Designing an antibody against ClpS

The site posed a problem of mixed chemistry: a largely helical surface on which a row of glutamates lay among aromatic and aliphatic side chains. A binder had to cover the nonpolar patches without leaving buried carboxylates short of partners. The target was the ATP-dependent Clp protease adapter protein ClpS from Mastigocoleus, and the binder was an antibody Fv. All structures here were modeled, so every effect on binding is a prediction and none was measured.

Target sequence: MSVETIEKRSTSRKIAPRYRVLLHNDPFNSMEYVVQVLLTTVPSLTQPQAVSIMMEAHTSGVALVITCALEHAEFYSETLKENGLTSTIEPED

Starting design: VH: EVQLVESGGGLVQPGGSLRLSCAASGFDFSDSSMSWVRQAPGKGPEWVANIFSLSGLAHYVDSVKGRFTISRDNAKNSLYLQMNSLRAEDTAVYYCARGLSSPRNKYYWGQGTLVTVSS VL: DIQMTQSPSSLSASVGDRVTVTCRASEFIFLVLNWYQQKPGKAPKVLIYAANKLQSGVPSRFSGSGSGTDFTLTISSLQPEDFATYYCQQLNPYPRTFGQGTKLEIK

Backbone model:
């Protein structure tokens, strides 16, 4: 087994897969409500970040909320959906 | 049509074990988080456990931790609850529930399966 | 754990009445709260999710309000089919917890 092969396997095991949490456009809820849910759900977001995310989802149809480990990403997306928002997750790459 | 059909309930003595099953159809099971909720006779519902669809991360009410295990088989569209070291207070109707809220995904509960823990 | 306390425990009302049921959380919860209706021998049915959003197929006479610790279910004009037991549930944080219920009886 080559040194390059060993490093690739070791590097892959060290790098936890990351997932994007996406917020989709919401024609049903107020912009203020969407911002409030984002701030409560993802504690690392600041108010300007949450406003920017909401505006991007509104104007472009989808916005990145955060990139994180699968367990956190799934928890955040599930919490957004429980609050009546539309959210998906996808692998970073 | 969404269907959740629970099975595996019955009469068991204290200290015994049961495995509950929930067969799901009519929706994409692999995209849904799933729960078990129980209701003892004459009492309100009690959430028991939840499991996420991708990570498989599970959460439990404290009274069942270490005794109950929630699991899922996405290929079989099935949810399970392994119940060990059963106690009289575990006597209840056990419901399988899908807990997503959105315009397309309704909260939906099955009709339940009765577990009776009695000498 | 968060305790959900409903009041009243039971009430009697007449068809056409406006009915209000309250649910108080022992700690601040945001809006991840559901209201359920349960009739004898049946599974609970979701009426309201996210504190104030009406579940598909539920009549508009049902409404929810509140945030933080104090939540209210209102039935604006009671119908014969509304006599049931009502529960609130908070869904985050874990463990998820239900209130003890409010039994609504015909006068």
């Amino acid at each position: 087994m080559s040194v390059e092969t060993i490093e690739k396997r070791s590097t892959s095991r060290k790098i936890a897969p990351r997932y994007r949490v996406l917020l989709h456009n919401d024609p049903f809820n107020s912009m203020e409500y969407v911002v409030q849910v984002l701030l409560t759900t993802v504690p690392s977001l600041t108010q300007p970040q949450a406003v920017s995310i909401m505006m991007e989802a509104h104007t472009s149809g989808v916005a990145l909320v955060i990139t994180c480990a699968l367990e956190h990403a799934e928890f955040y997306s599930e919490t957004l959906k429980e609050n009546g928002l539309t959210s998906t997750i996808e692998p970073e790459d | 049509e969404v269907q959740l059909v629970e099975s595996g309930g019955g009469l068991v003595q204290p200290g015994g074990s049961l495995r509950l099953s929930c067969a799901a159809s009519g929706f994409d099971f692999s995209d849904s988080s799933m729960s078990w909720v129980r209701q003892a006779p004459g009492k309100g519902p009690e959430w028991v456990a939840n499991i996420f669809s991708l990570s498989g991360l599970a959460h439990y009410v404290d009274s069942v931790k270490g005794r109950f295990t929630i699991s899922r088989d996405n290929a079989k569209n099935s949810l399970y609850l392994q119940m060990n070291s059963l106690r009289a207070e575990d006597t209840a109707v056990y419901y399988c529930a899908r807990g997503l809220s959105s315009p397309r995904n309704k909260y939906y509960w099955g009709q339940g399966t009765l577990v009776t823990v009695s000498s | 754990d968060i305790q959900m306390t409903q009041s009243p425990s039971s009430l009697s009302a007449s068809v056409g009445d406006r009915v209000t049921v309250t649910c108080r959380a022992s700690e601040f919860i945001f809006l991840v709260l559901n209201w359920y209706q349960q009739k004898p021998g049946k599974a609970p049915k979701v009426l309201i999710y996210a504190a104030n959003k009406l579940q598909s197929g539920v009549p508009s006479r049902f409404s929810g309000s509140g945030s933080g610790t104090d939540f209210t279910l209102t039935i604006s004009s009671l119908q014969p089919e509304d006599f049931a037991t009502y529960y609130c549930q908070q869904l985050n944080p874990y463990p998820r917890t239900f209130g003890q219920g409010t039994k609504l009886e015909i006068k």

The prefixes H: and L: mark the antibody's heavy and light chains, each numbered sequentially, and residues without a prefix belong to the target. Each step mutated the baseline, the best design up to that point, and was compared with it.

Step 1. The predicted outcome of H:F52R was a loss of binding. In CDR-H2, H:F52 had packed against E74, F75 and E78. Arginine might seem a natural partner for the glutamates, but the variant could not be placed on the target with confidence. Charge was probably a poor exchange for a flat ring beside F75. The baseline stood.

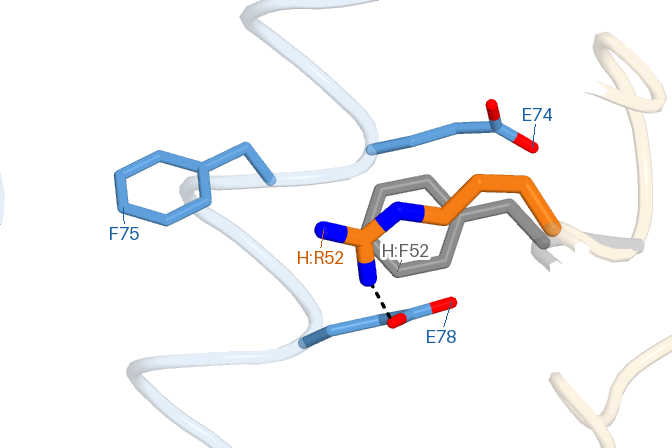
H:F52R beside E74, F75 and E78, with the old side chain in gray, the new one in orange and the target's residues in blue. In every panel, a dashed line is a polar contact in that particular model; the text counts only contacts that most of the models share.

Step 2. For the variant with H:Y107T, L:V32Y and L:L91N, predicted affinity fell sharply. The original residues, in CDR-H3, CDR-L1 and CDR-L3 respectively, had all grazed E82, and L:V32 also grazed N83. No reliable complex emerged. Tyrosine may have crowded this spot, or the other mutations may have disturbed packing between the loops. The set was discarded.

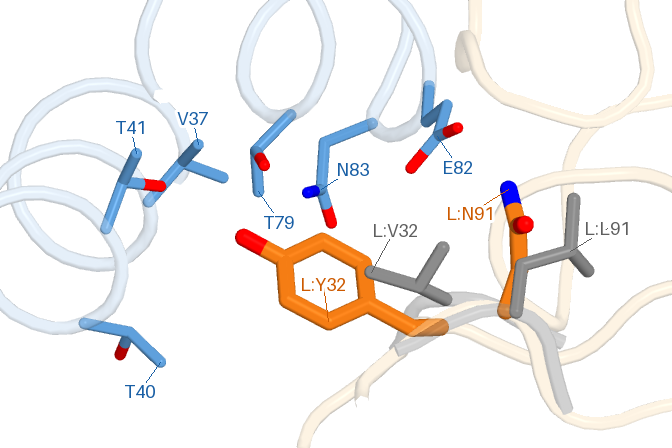
L:V32Y and L:L91N, overlaid on the earlier design's pose, near T79, E82 and N83.

Step 3. With H:L54G installed, the antibody was predicted to be an inferior binder. This CDR-H2 leucine had packed on E74 and I89 while its backbone hydrogen-bonded to E74. The variant's placement was uncertain, but glycine would remove the side-chain packing and might loosen the loop. Leucine stayed.

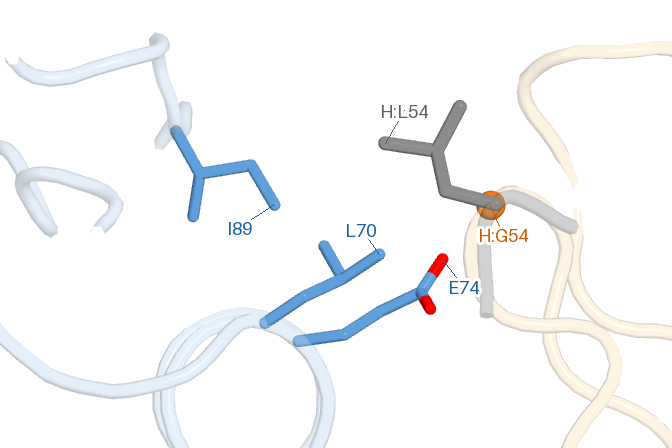
H:L54G, overlaid on the earlier design's pose, with L70, E74 and I89.

Step 4. Given H:F52H, the model expected greatly diminished binding. Histidine kept a ring at the position facing E74, F75 and E78, yet gave no dependable pose. Its ring is smaller and more polar, suggesting that this patch needed a broader hydrophobic face. The mutation was dropped.

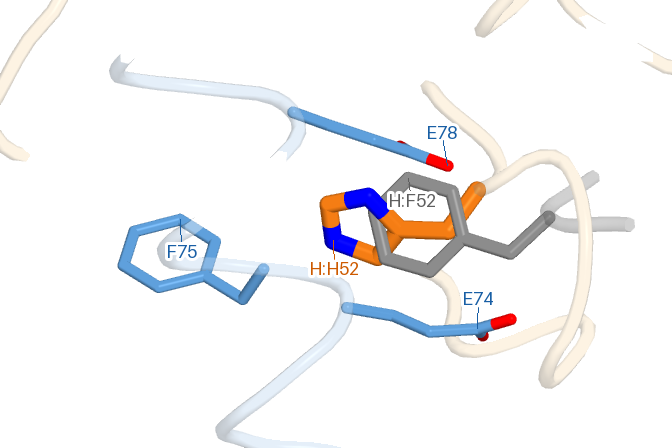
H:F52H alongside E74, F75 and E78.

Step 5. With H:S53F and L:N92E, predicted binding deteriorated severely. H:S53 had hydrogen-bonded to E74 through both side chain and backbone, and L:N92, in CDR-L3, to T79. The new arrangement was unresolved. Phenylalanine lacks the hydroxyl, and glutamate brought negative charge toward an acidic helix, so either could have been responsible. Neither was kept.

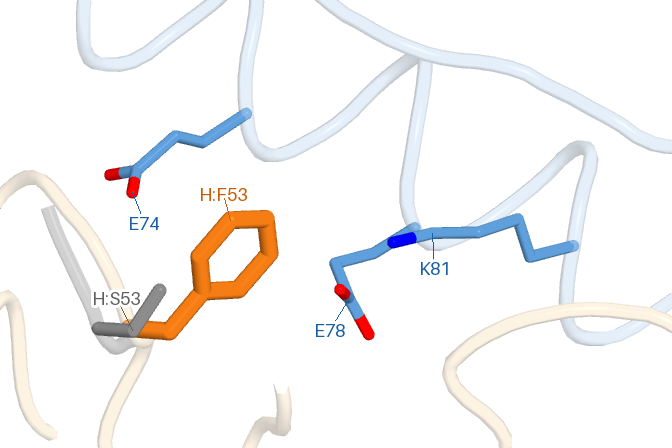
H:S53F with E74, E78 and K81.

Step 6. The predicted outcome of H:S101R, L:V32G and L:R96L was a large loss of binding. H:S101 had only brushed K81, and L:V32 had brushed E82 and N83, but L:R96, in CDR-L3, had formed a salt bridge with E82. Removing that charge was a plausible cause, although three mutations and an unreliable pose left the matter open. The baseline was unchanged.

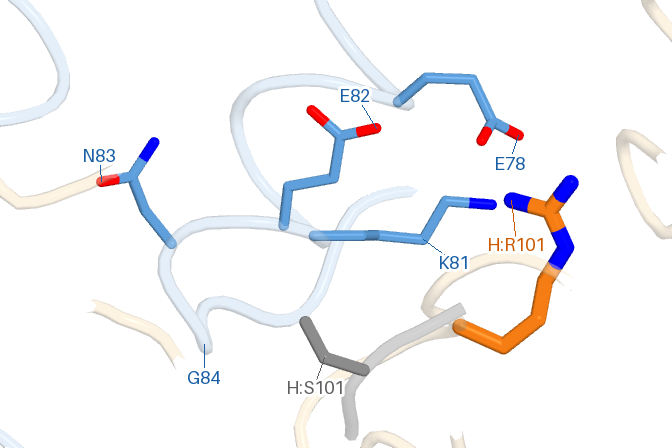
H:S101R, overlaid on the earlier design's pose, near E78, K81 and E82.

Step 7. For the variant with H:L54Y, H:S55D and H:Y107W, predicted affinity fell steeply. H:S55 had packed on L70 and E71 and hydrogen-bonded to E74, so aspartate there would probably be repelled by the glutamates. Larger rings also replaced H:L54, against E74 and I89, and H:Y107, at the edge of E82. No convincing pose was found, and all three were discarded.

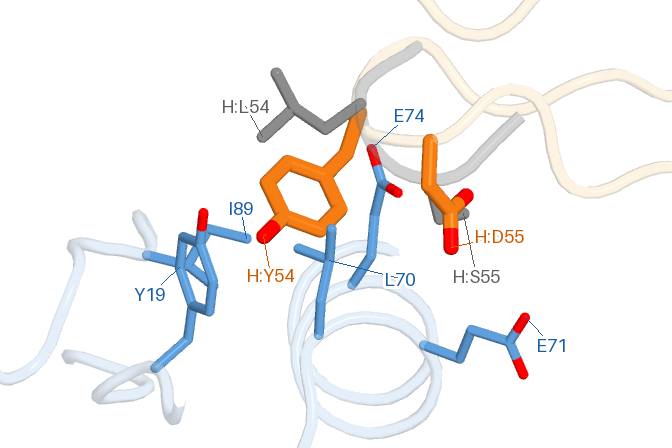
H:L54Y and H:S55D, overlaid on the earlier design's pose, with L70, E71, E74 and I89.

Step 8. With L:F30L and L:K53R installed, the antibody was predicted to be a superior binder. In CDR-L1, L:F30 had packed on Q36, V37 and T40, whereas leucine touched only T40. In CDR-L2, arginine kept the lysine's hydrogen bond to N29 but lost its packing on Y33. Elsewhere, H:L54 gained contact with L70. These contacts did not readily explain the gain, and neither mutation was tested alone. The pair entered the baseline.

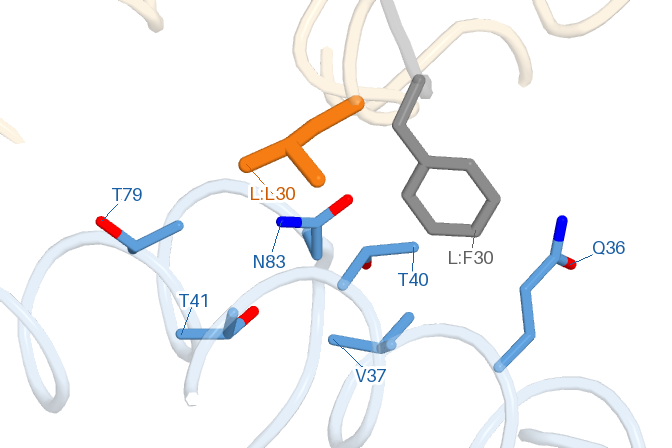
L:F30L beside Q36, V37 and T40.

Step 9. Given H:F52Y, the model expected essentially unaltered binding. Tyrosine packed on E74, F75 and E78 as phenylalanine had, while neighboring H:S53 lost its side-chain hydrogen bond to E74. Set beside arginine and histidine, this suggested that the six-membered aromatic ring was what mattered. The baseline retained phenylalanine.

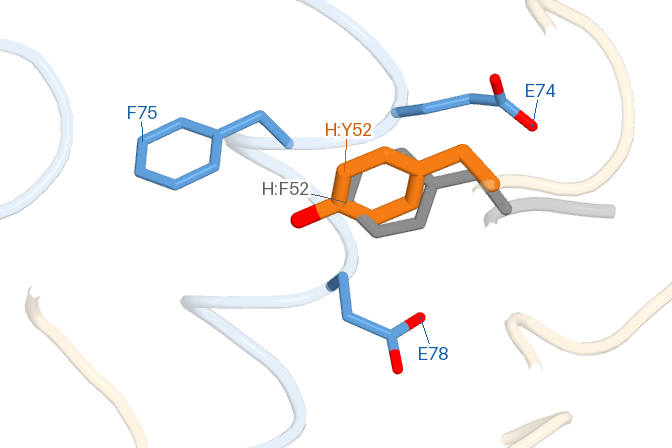
H:F52Y against E74, F75 and E78.

Step 10. With L:V32T, predicted binding improved. Valine had by now come to pack on E82, and threonine did the same. Threonine has nearly the same shape but carries a hydroxyl, which may have suited the polar surroundings, although no new hydrogen bond appeared to confirm this. The mutation was carried forward.

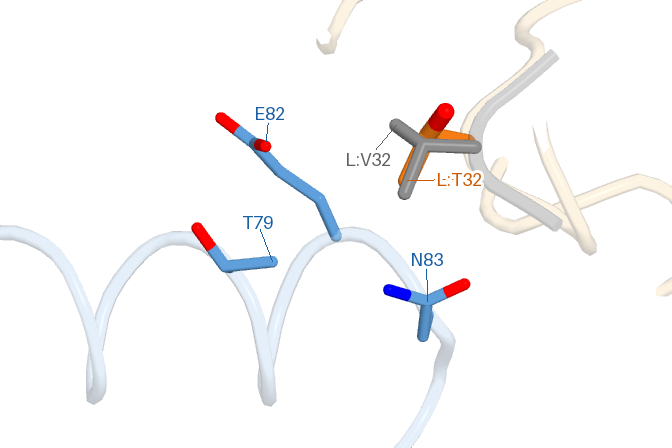
L:V32T near T79, E82 and N83.

Step 11. The predicted outcome of H:F52Y, L:L31M and L:N92R was a gain in binding. L:N92 had hydrogen-bonded to T79 and E82. Arginine kept the bond to T79, packed on F75 and T79, and formed salt bridges with E78 and E82. H:Y52 retained the ring's packing and added a hydrogen bond to E78, while L:M31, like leucine, packed on Y33 and bonded to N83 through its backbone. Elsewhere, L:R96 gained a salt bridge with E78 and H:L100 packed on E82, but H:S53 lost its side-chain bond to E74 and H:L54 left I89. Fuller pairing of the glutamates was a likely explanation, though no single mutation could be credited. All three joined the baseline.

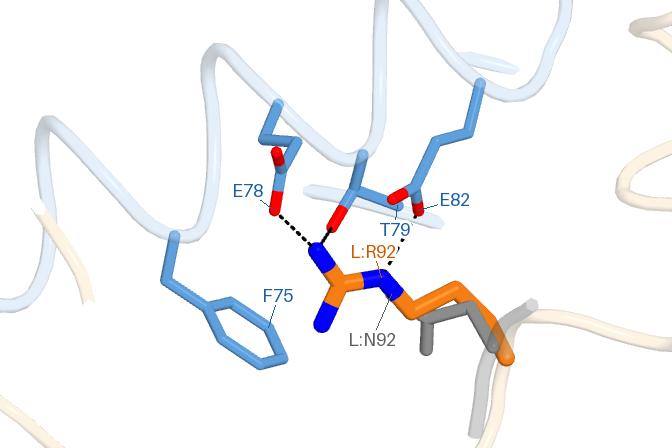
L:N92R with F75, E78, T79 and E82.

Step 12. For the variant with L:R53N and L:R92K, predicted affinity fell a long way. L:R53, which now hydrogen-bonded to the backbone of G84, and L:R92 both gave way to residues without stable target contacts. The H:Y52 bond to E78, the H:L100 backbone bond to K81 and the packing of L:Y94 on F75 also disappeared. Lysine preserved the charge but perhaps could not span the glutamates as a guanidinium group could. The shorter asparagine may have contributed too, and both arginines stayed.

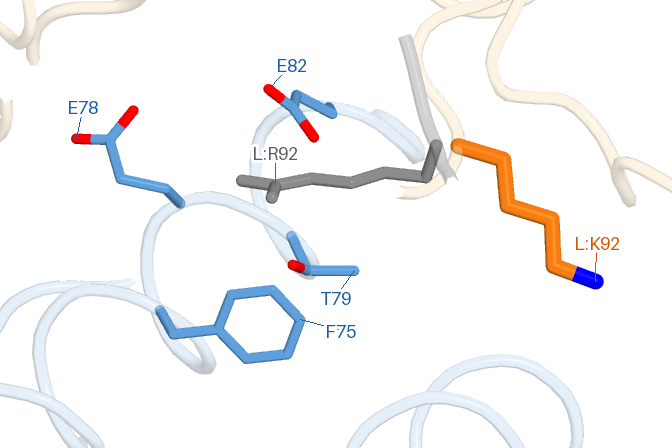
L:R92K with F75, E78, T79 and E82.

Step 13. With H:S55T, H:L100F and H:Y107L installed, the antibody was predicted to be a far inferior binder. Threonine kept the serine's contacts and added packing on E74. In CDR-H3, H:F100 packed on K81 and E82 and reached E78 but lost the backbone bond to K81, while H:L107 made no lasting contact. H:S53 regained its bond to E74, and H:P103 and L:R53 engaged F28. However, H:Y52 lost its bond to E78, L:M31 its bond to N83 and L:T32 its packing on E82. The new contacts apparently did not repay these losses, and the set was dropped.

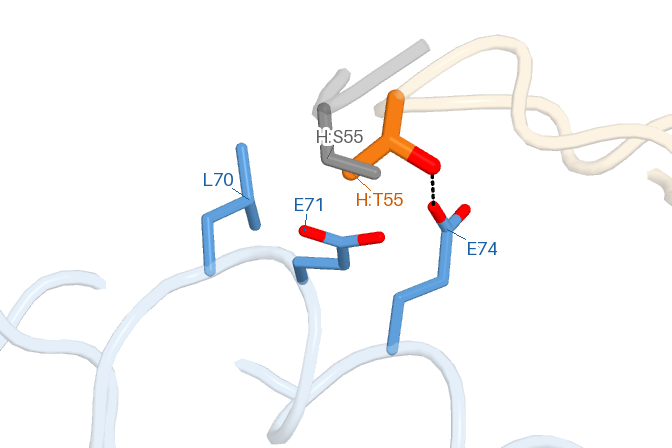
H:S55T beside L70, E71 and E74.

Step 14. Given H:N105G, the model expected binding to stay about the same. This CDR-H3 asparagine had only skimmed K81, and glycine made no persistent contact, while H:P103 gained packing on T86. The side chain seemed to contribute little, and the baseline stood.

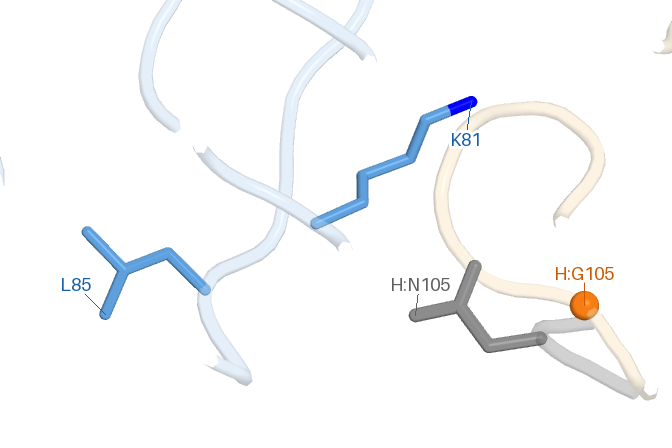
H:N105G near K81 and L85.

Step 15. With H:L57A, H:L100K and L:F28W, predicted binding deteriorated greatly. In CDR-H2, alanine still packed on E71 as leucine had. In CDR-L1, tryptophan packed on T40, where phenylalanine had merely brushed Q36. H:K100 hardly reached K81, giving up the leucine's backbone bond to it and its packing on K81 and E82. L:R53 also lost its bond to G84, and L:R92 its salt bridge with E78. Repulsion between H:K100 and K81 was one possible cause. None of the mutations was kept.

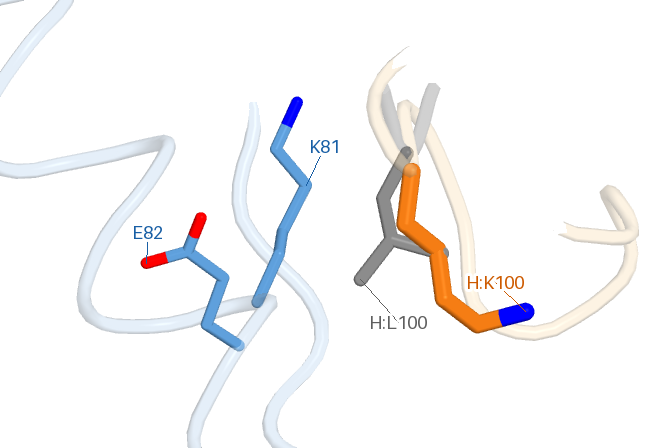
H:L100K near K81 and E82.

The best design overall was the baseline from step 11, carrying H:F52Y, L:F30L, L:L31M, L:V32T, L:K53R and L:N92R. Its interface was modeled with confidence, and it was predicted to bind far better than the starting antibody.

Final design: VH: EVQLVESGGGLVQPGGSLRLSCAASGFDFSDSSMSWVRQAPGKGPEWVANIYSLSGLAHYVDSVKGRFTISRDNAKNSLYLQMNSLRAEDTAVYYCARGLSSPRNKYYWGQGTLVTVSS VL: DIQMTQSPSSLSASVGDRVTVTCRASEFILMTLNWYQQKPGKAPKVLIYAANRLQSGVPSRFSGSGSGTDFTLTISSLQPEDFATYYCQQLRPYPRTFGQGTKLEIK

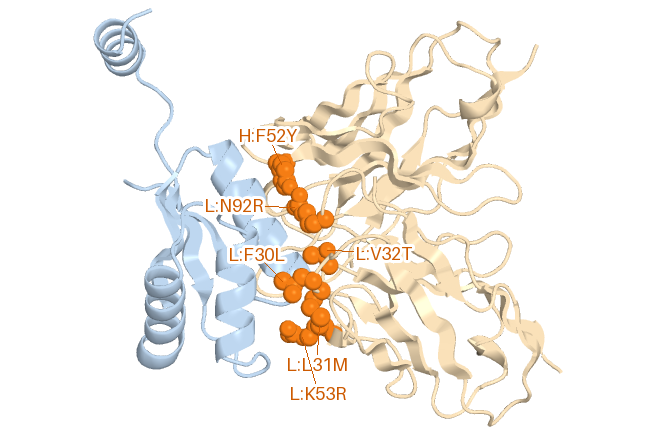
The whole final complex, with the target in pale blue, the antibody in pale orange and the side chains that differ from the start as orange spheres.

The predictions favored a binder built around the helix bearing E74, F75, E78 and E82. Arginines at L:92 and L:96 paired with E78 and E82, phenylalanine or tyrosine at H:52 covered F75, and a compact threonine at L:32 sat against E82. The backbone of H:53 to H:55 and the hydroxyl of H:S55 held E74, with leucines at H:54 and H:100 supplying packing. At the margin, L:L30 and L:M31 covered Y33 in the final model, and L:R53 reached the backbone of G84.

Single mutations argued against arginine or histidine at H:52 and glycine at H:54. With less certainty, because they came in combinations, the predictions also disfavored acidic residues at H:55 or L:92, loss of the arginines, tyrosine or glycine at L:32, and phenylalanine or lysine at H:100. Positive charge appeared useful where it could reach the glutamates while leaving the nonpolar packing intact.